Review of a minibinder against a bacterial DUF1499 domain-containing protein

The starting design was a 67-residue minibinder whose three helices sat mainly against loops of the target, a bacterial DUF1499 domain-containing protein.

Target sequence: MSSEQLGVKQGKLAPCPDKPNCVSSQSTSEKNGMEPISYNGTAEDALTKLKSILTNRDRTKVVEADTHYIRAEETSKLMKFVDDIEFYIDTAGEHIHFRSASRKGYSDFGVNKKRMEEIKEAFEK

Starting binder sequence: DEEEELSEKERFEKEKRELEEEFEEYSNKELEEFRKAVKEVLESGEYDERSLVVMIVFIEFYNKRNQ

Computed backbone of the complex, before any changes:
Amino acid sequence: MSSEQLGVKQGKLAPCPDKPNCVSSQSTSEKNGMEPISYNGTAEDALTKLKSILTNRDRTKVVEADTHYIRAEETSKLMKFVDDIEFYIDTAGEHIHFRSASRKGYSDFGVNKKRMEEIKEAFEK
Amino acid sequence: DEEEELSEKERFEKEKRELEEEFEEYSNKELEEFRKAVKEVLESGEYDERSLVVMIVFIEFYNKRNQ
Repeated sequence: MSSEQLGVKQGKLAPCPDKPNCVSSQSTSEKNGMEPISYNGTAEDALTKLKSILTNRDRTKVVEADTHYIRAEETSKLMKFVDDIEFYIDTAGEHIHFRSASRKGYSDFGVNKKRMEEIKEAFEK
Repeated sequence: DEEEELSEKERFEKEKRELEEEFEEYSNKELEEFRKAVKEVLESGEYDERSLVVMIVFIEFYNKRNQ
């Protein structure tokens, strides 16, 4: 999926393709689904915290940021593919929705899921 | 530039060393999750060249560790 098809449309991030190299908090599939990150406080504080976490990750660059949306690119050390990492801050539900997906390949051997587990853990500390 | 003087064999050995360093950082839980993912990919038959390299190196690494 090209980066031009990413972003938030009507409260939704892009769907995951039918491949194991994508995780999304808005997917109902066991293959691709994960629980969103819960946050307290303002969307602005949540956004600032997310930016700090992303900036501190290796091989990761924040490439787009708005008041309720962040996109980063991370090059997987294992697969050497660029992965797109997106967050949408849903103020109605006090959740941060996310999508992490490789641009190429079929399997990521769990890289996208592990990445999102790490980011969620860092955020919740 | 001058980095294109590596042979195909030398590039593979460099890739292998880099992957082994990555696998050495994995916990036992992470290694078992990776092994399961490799099994699933092999059973699916859906993999690209990078995945194949990753799986070959991992299988060798895992077998040596479990001797």

Target Phe109 was surrounded by binder Phe34, Ala37, Val38 and Val41 from helix 2 and Ser51, Val54 and Met55 from helix 3. Target Leu78 lay against binder Phe23, Phe34 and Val54, with its backbone hydrogen-bonded to binder Arg50. Salt bridges joined binder Glu15 and Glu18 to target Lys80, and binder Glu30 to target Lys114.

Every structure and effect described here was computed, not measured. Each round made one substitution in the parent sequence, the best design up to that point.

Round 1. Glu33Trp, in helix 2, was predicted to leave the binder holding the target less tightly. The glutamate had no steady partner, whereas the tryptophan lay against target Gly110 and Lys114. Elsewhere, binder Glu15 lost its salt bridge to target Lys80, which may have outweighed the added contact. The parent sequence was kept.

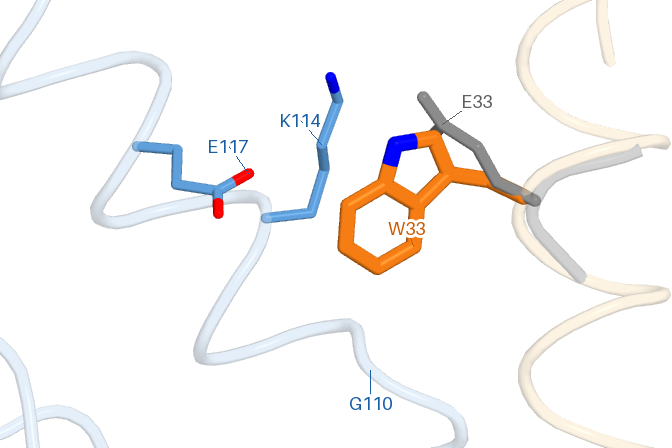
Glu33Trp, with the old binder laid onto the new pose, showing the old side chain in gray, the new in orange, and target Gly110, Lys114 and Glu117 in blue. Throughout, dashed lines are the polar contacts of just the one model drawn; the text counts only contacts that most of the models share.

Round 2. In the model, Asp48Ser, in a binder loop, rendered the binder far less sticky toward the target. The aspartate had only grazed target Phe81, Gly105 and Tyr106, yet the variant could not be placed reliably and was dropped. Such light contacts do not explain the loss; the aspartate may have helped shape the loop leading into helix 3.

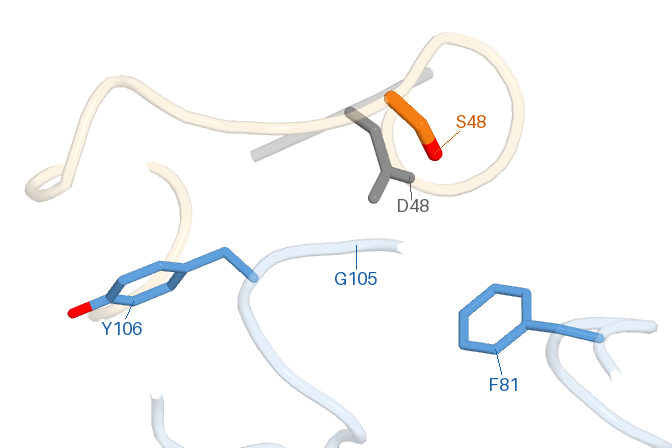
Asp48Ser beside target Phe81, Gly105 and Tyr106.

Round 3. After Ala37Lys, in helix 2, the binder showed a large loss in predicted affinity relative to the parent sequence. Both side chains touched target Phe109, but the binder shifted with lysine present. A long, charged residue probably fitted poorly where a methyl group had met the aromatic ring, and alanine stayed.

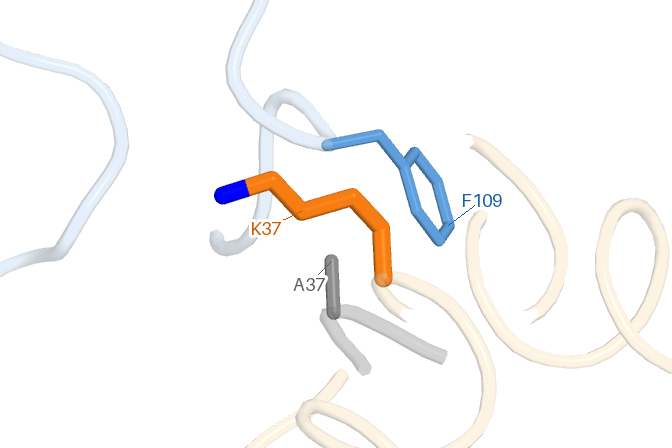
Ala37Lys beside target Phe109.

Round 4. Phe23Trp, in helix 1, was a predicted loser for binding the target. Tryptophan kept the contact with target Leu78 and added a hydrogen bond to its backbone, but the binder moved. Binder Leu19 and Glu22 reached target Lys80, and Glu22 paired with target Arg59, while the salt bridges from binder Glu15, Glu18 and Glu30 broke. The larger ring apparently cost more than its hydrogen bond returned, and it was not retained.

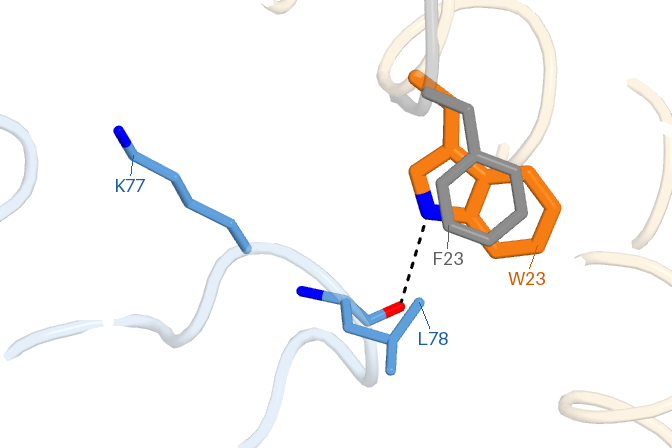
Phe23Trp with target Lys77 and Leu78, the old binder laid onto the new pose.

Round 5. Arg50Val, in helix 3, was predicted to reduce affinity compared with the parent sequence. Arginine had hydrogen-bonded to the backbone of target Leu78 and lain along Met79, Lys80 and Phe81. Valine kept only Met79 and Phe81, although binder Val41 and Ser44 gained contact with target Ser107 and Tyr106, respectively. Arginine stayed, its reach and hydrogen bond seemingly worth the like charge near target Lys80.

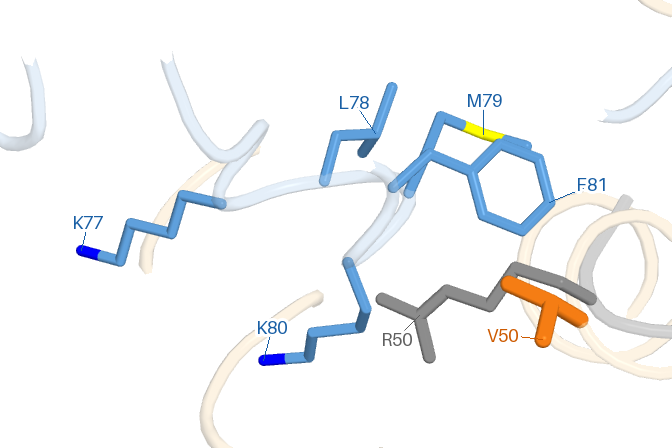
Arg50Val beside target Lys77 through Phe81.

Round 6. Phe23Leu, in helix 1, weakened computed affinity for the target. Leucine still met target Leu78, but the salt bridges from binder Glu15, Glu18 and Glu30 were again lost. Instead, binder Glu22 paired with target Lys80, binder Glu46 paired with target Lys31, and binder Tyr26 touched target Lys77. Phenylalanine was kept; since both larger and smaller replacements did worse, its shape probably helped seat the helix.

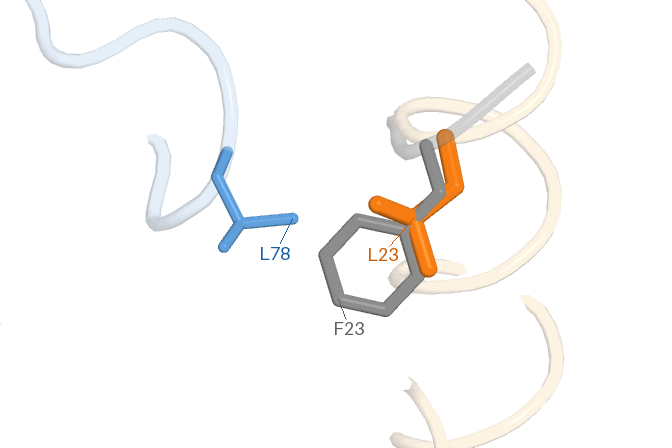
Phe23Leu with target Leu78, the old binder laid onto the new pose.

Round 7. Glu22Leu, in helix 1, was predicted to leave the binder attached far less tightly. The glutamate had merely brushed target Lys77, and the discarded variant had no dependable placement. Direct contacts offer little explanation, though a negative charge may suit the neighborhood of target Lys77 and Lys80.

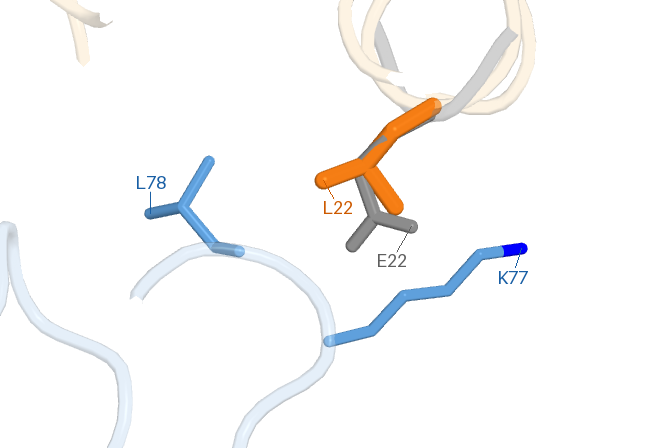
Glu22Leu with target Lys77 and Leu78, the variant laid onto the earlier design's pose.

Round 8. As modelled, Val41Trp, in helix 2, made the binder much less sticky. Valine had rested against target Phe109, and with tryptophan the prediction settled on no convincing arrangement. The bulky indole probably lacked room beside that target loop, and the parent sequence stood.

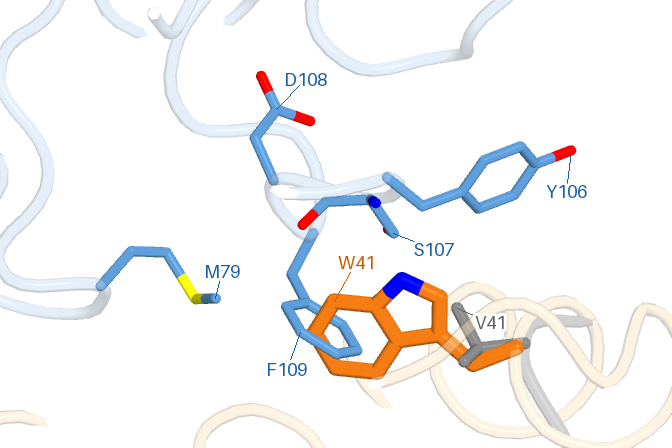
Val41Trp with target Met79 and Tyr106 through Phe109, the variant laid onto the earlier design's pose.

Round 9. After Glu22Ile, in helix 1, the binder showed a loss in predicted affinity. In place of the glutamate's faint contact with target Lys77, isoleucine met target Met79, with the binder sitting differently. Both hydrophobic replacements had now done worse, suggesting that charge or polarity mattered here. Glutamate remained.

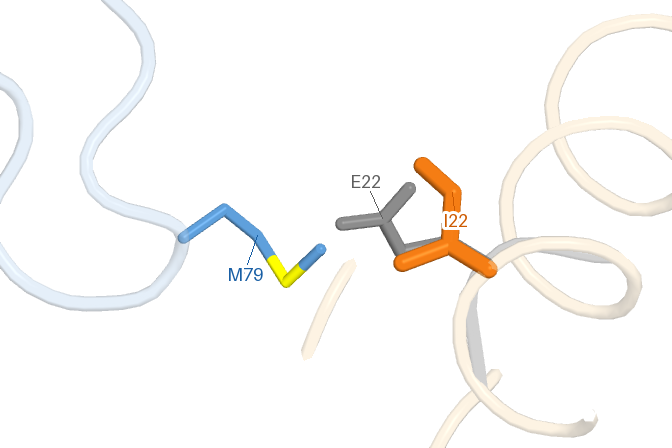
Glu22Ile with target Met79, the old binder laid onto the new pose.

Round 10. Glu46Arg, in the loop between helices 2 and 3, was a predicted winner for binding the target. Old and new side chains both lay against target Tyr106, and binder Ser44 now joined them. Arginine's flat, positive end may suit an aromatic ring better than a carboxylate does, though the contacts alone do not establish that. This variant became the parent sequence.

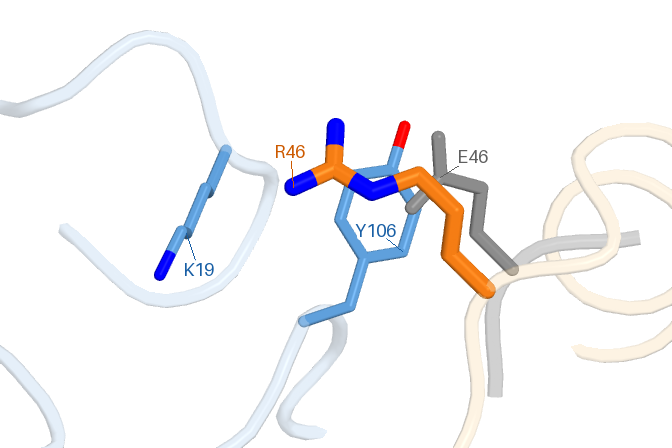
Glu46Arg beside target Lys19 and Tyr106.

Round 11. Arg50Ile, in helix 3, was predicted to reduce affinity sharply compared with the new parent sequence. Like valine, isoleucine touched target Met79 and Phe81 but gave up Lys80 and the hydrogen bond to Leu78. Binder Glu15 also lost target Lys80 and binder Val54 lost target Phe109, while binder Leu19 gained target Leu78. Arginine was retained, and again a branched hydrocarbon seemed unable to replace a long hydrogen-bond donor.

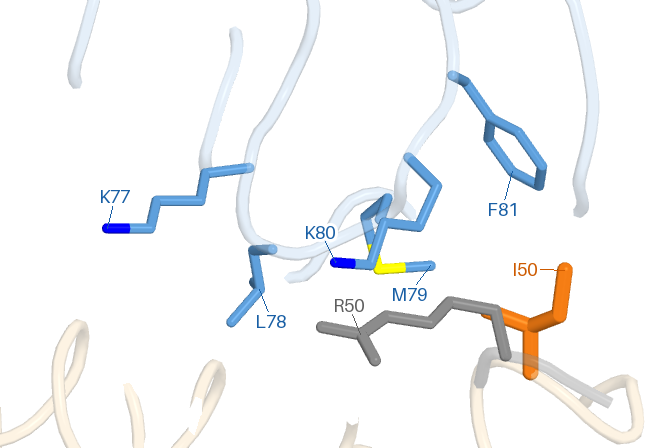
Arg50Ile beside target Lys77 through Phe81.

Round 12. Ser51His, in helix 3, weakened modelled affinity. Histidine kept serine's contact with target Phe109, reached target Met79 and Ser107, and hydrogen-bonded to the Ser107 backbone. However, binder Glu15, Ser44 and Arg50 parted from target Lys80, Tyr106 and Phe81, respectively. Making room for the ring may have loosened the surrounding interface, and serine stayed.

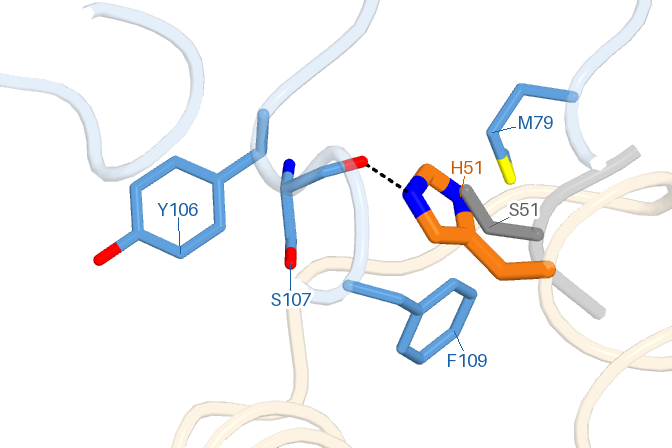
Ser51His beside target Met79, Tyr106, Ser107 and Phe109.

Round 13. Phe34Gln, in helix 2, was predicted to leave the binder gripping the target far less tightly. Phenylalanine had spanned target Leu78 and Phe109, whereas the glutamine variant could not be positioned with confidence and was set aside. A polar amide was probably a poor match for these hydrophobic side chains.

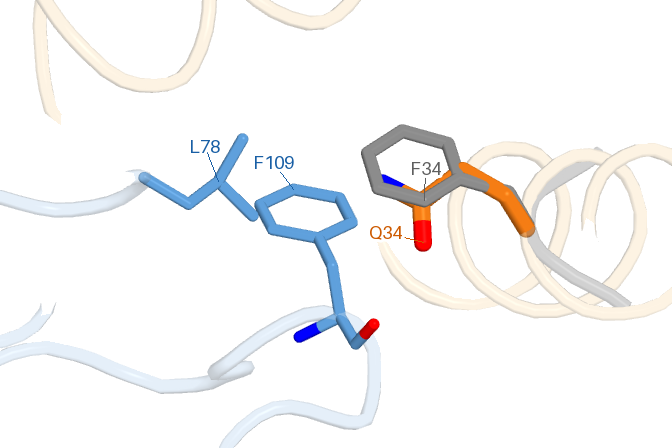
Phe34Gln with target Leu78 and Phe109, the variant laid onto the earlier design's pose.

Round 14. In the model, Val41Thr, in helix 2, rendered the binder about as sticky as before. Threonine, close to valine in shape, kept the contact with target Phe109 and also touched and hydrogen-bonded to target Ser107. That bond may only have repaid the cost of taking the hydroxyl out of water. The parent sequence kept valine.

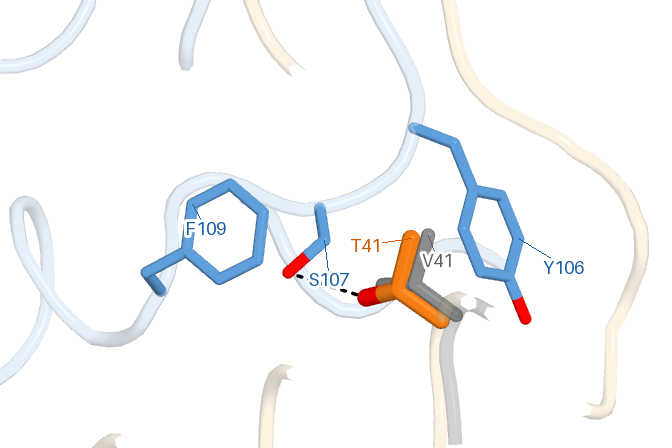
Val41Thr beside target Tyr106, Ser107 and Phe109.

Round 15. After Phe34Val, in helix 2, the binder showed a gain in predicted affinity over the parent sequence. Valine lost phenylalanine's contact with target Leu78 and only skimmed Phe109. Binder Glu22 settled against target Lys77, and binder Tyr26 and Glu30 against target Lys114, although the Glu30 salt bridge broke. Binder Ser44 and Arg50 also lost target Tyr106 and Phe81, respectively. These exchanges do not clearly explain the gain, but a smaller, still nonpolar residue may have let the helices seat better. The substitution was carried forward.

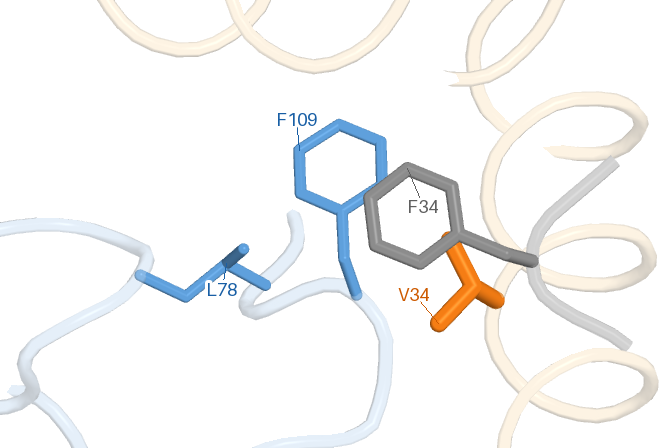
Phe34Val beside target Leu78 and Phe109.

Round 16. Ala37Leu, in helix 2, was a predicted loser for binding by a wide margin. Alanine had sat against target Phe109, and no reliable complex emerged with leucine, which was not retained. Since lysine had also fared badly, size rather than charge was the likelier problem.

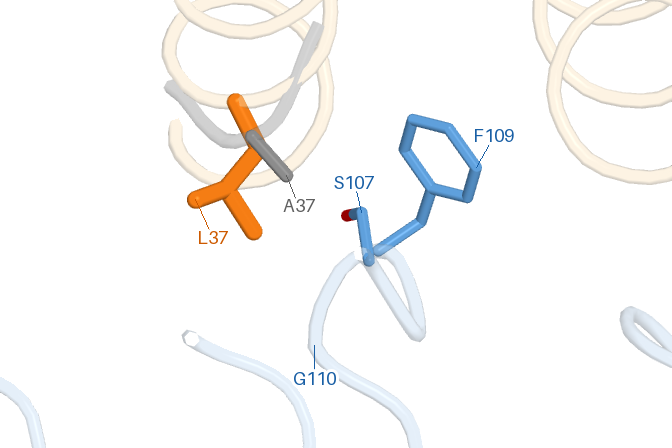
Ala37Leu with target Ser107, Phe109 and Gly110.

The best design overall came from round 15 and carried Glu46Arg and Phe34Val. It was predicted to bind far better than the starting design, with a confidently modelled interface.

Final binder sequence: DEEEELSEKERFEKEKRELEEEFEEYSNKELEEVRKAVKEVLESGRYDERSLVVMIVFIEFYNKRNQ

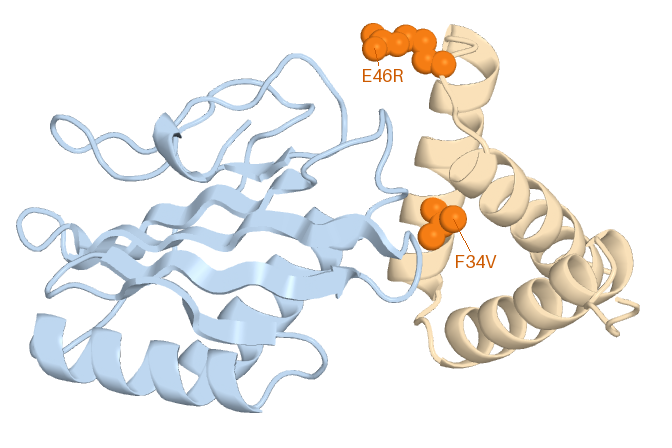
The final complex, with the target pale blue, the binder pale orange, and the side chains changed by Phe34Val and Glu46Arg as orange spheres.

The predictions favored a close, largely nonpolar fit around target Phe109, supplied by binder Ala37, Val38, Val41, Ser51, Val54 and Met55, and around target Leu78, supplied by binder Leu19, Glu22, Phe23 and Val54. Among the binder residues tried, they preferred small side chains at 37 and 51, valine or threonine at 41, phenylalanine at 23 and a compact hydrophobic residue at 34.

Around that center, they favored binder Arg46 against target Tyr106, binder Arg50 reaching the backbone of target Leu78, and binder Glu22 near target Lys77. The final model also paired binder Glu15, Lys29 and Glu33 with target Lys80, Glu117 and Lys113, respectively. The predictions argued against bulk at binder positions 33, 37, 41 and 51, a polar amide at 34, hydrophobic replacements at 22 and 50, and serine in place of Asp48. New local contacts often brought no predicted benefit when they disturbed the fit elsewhere.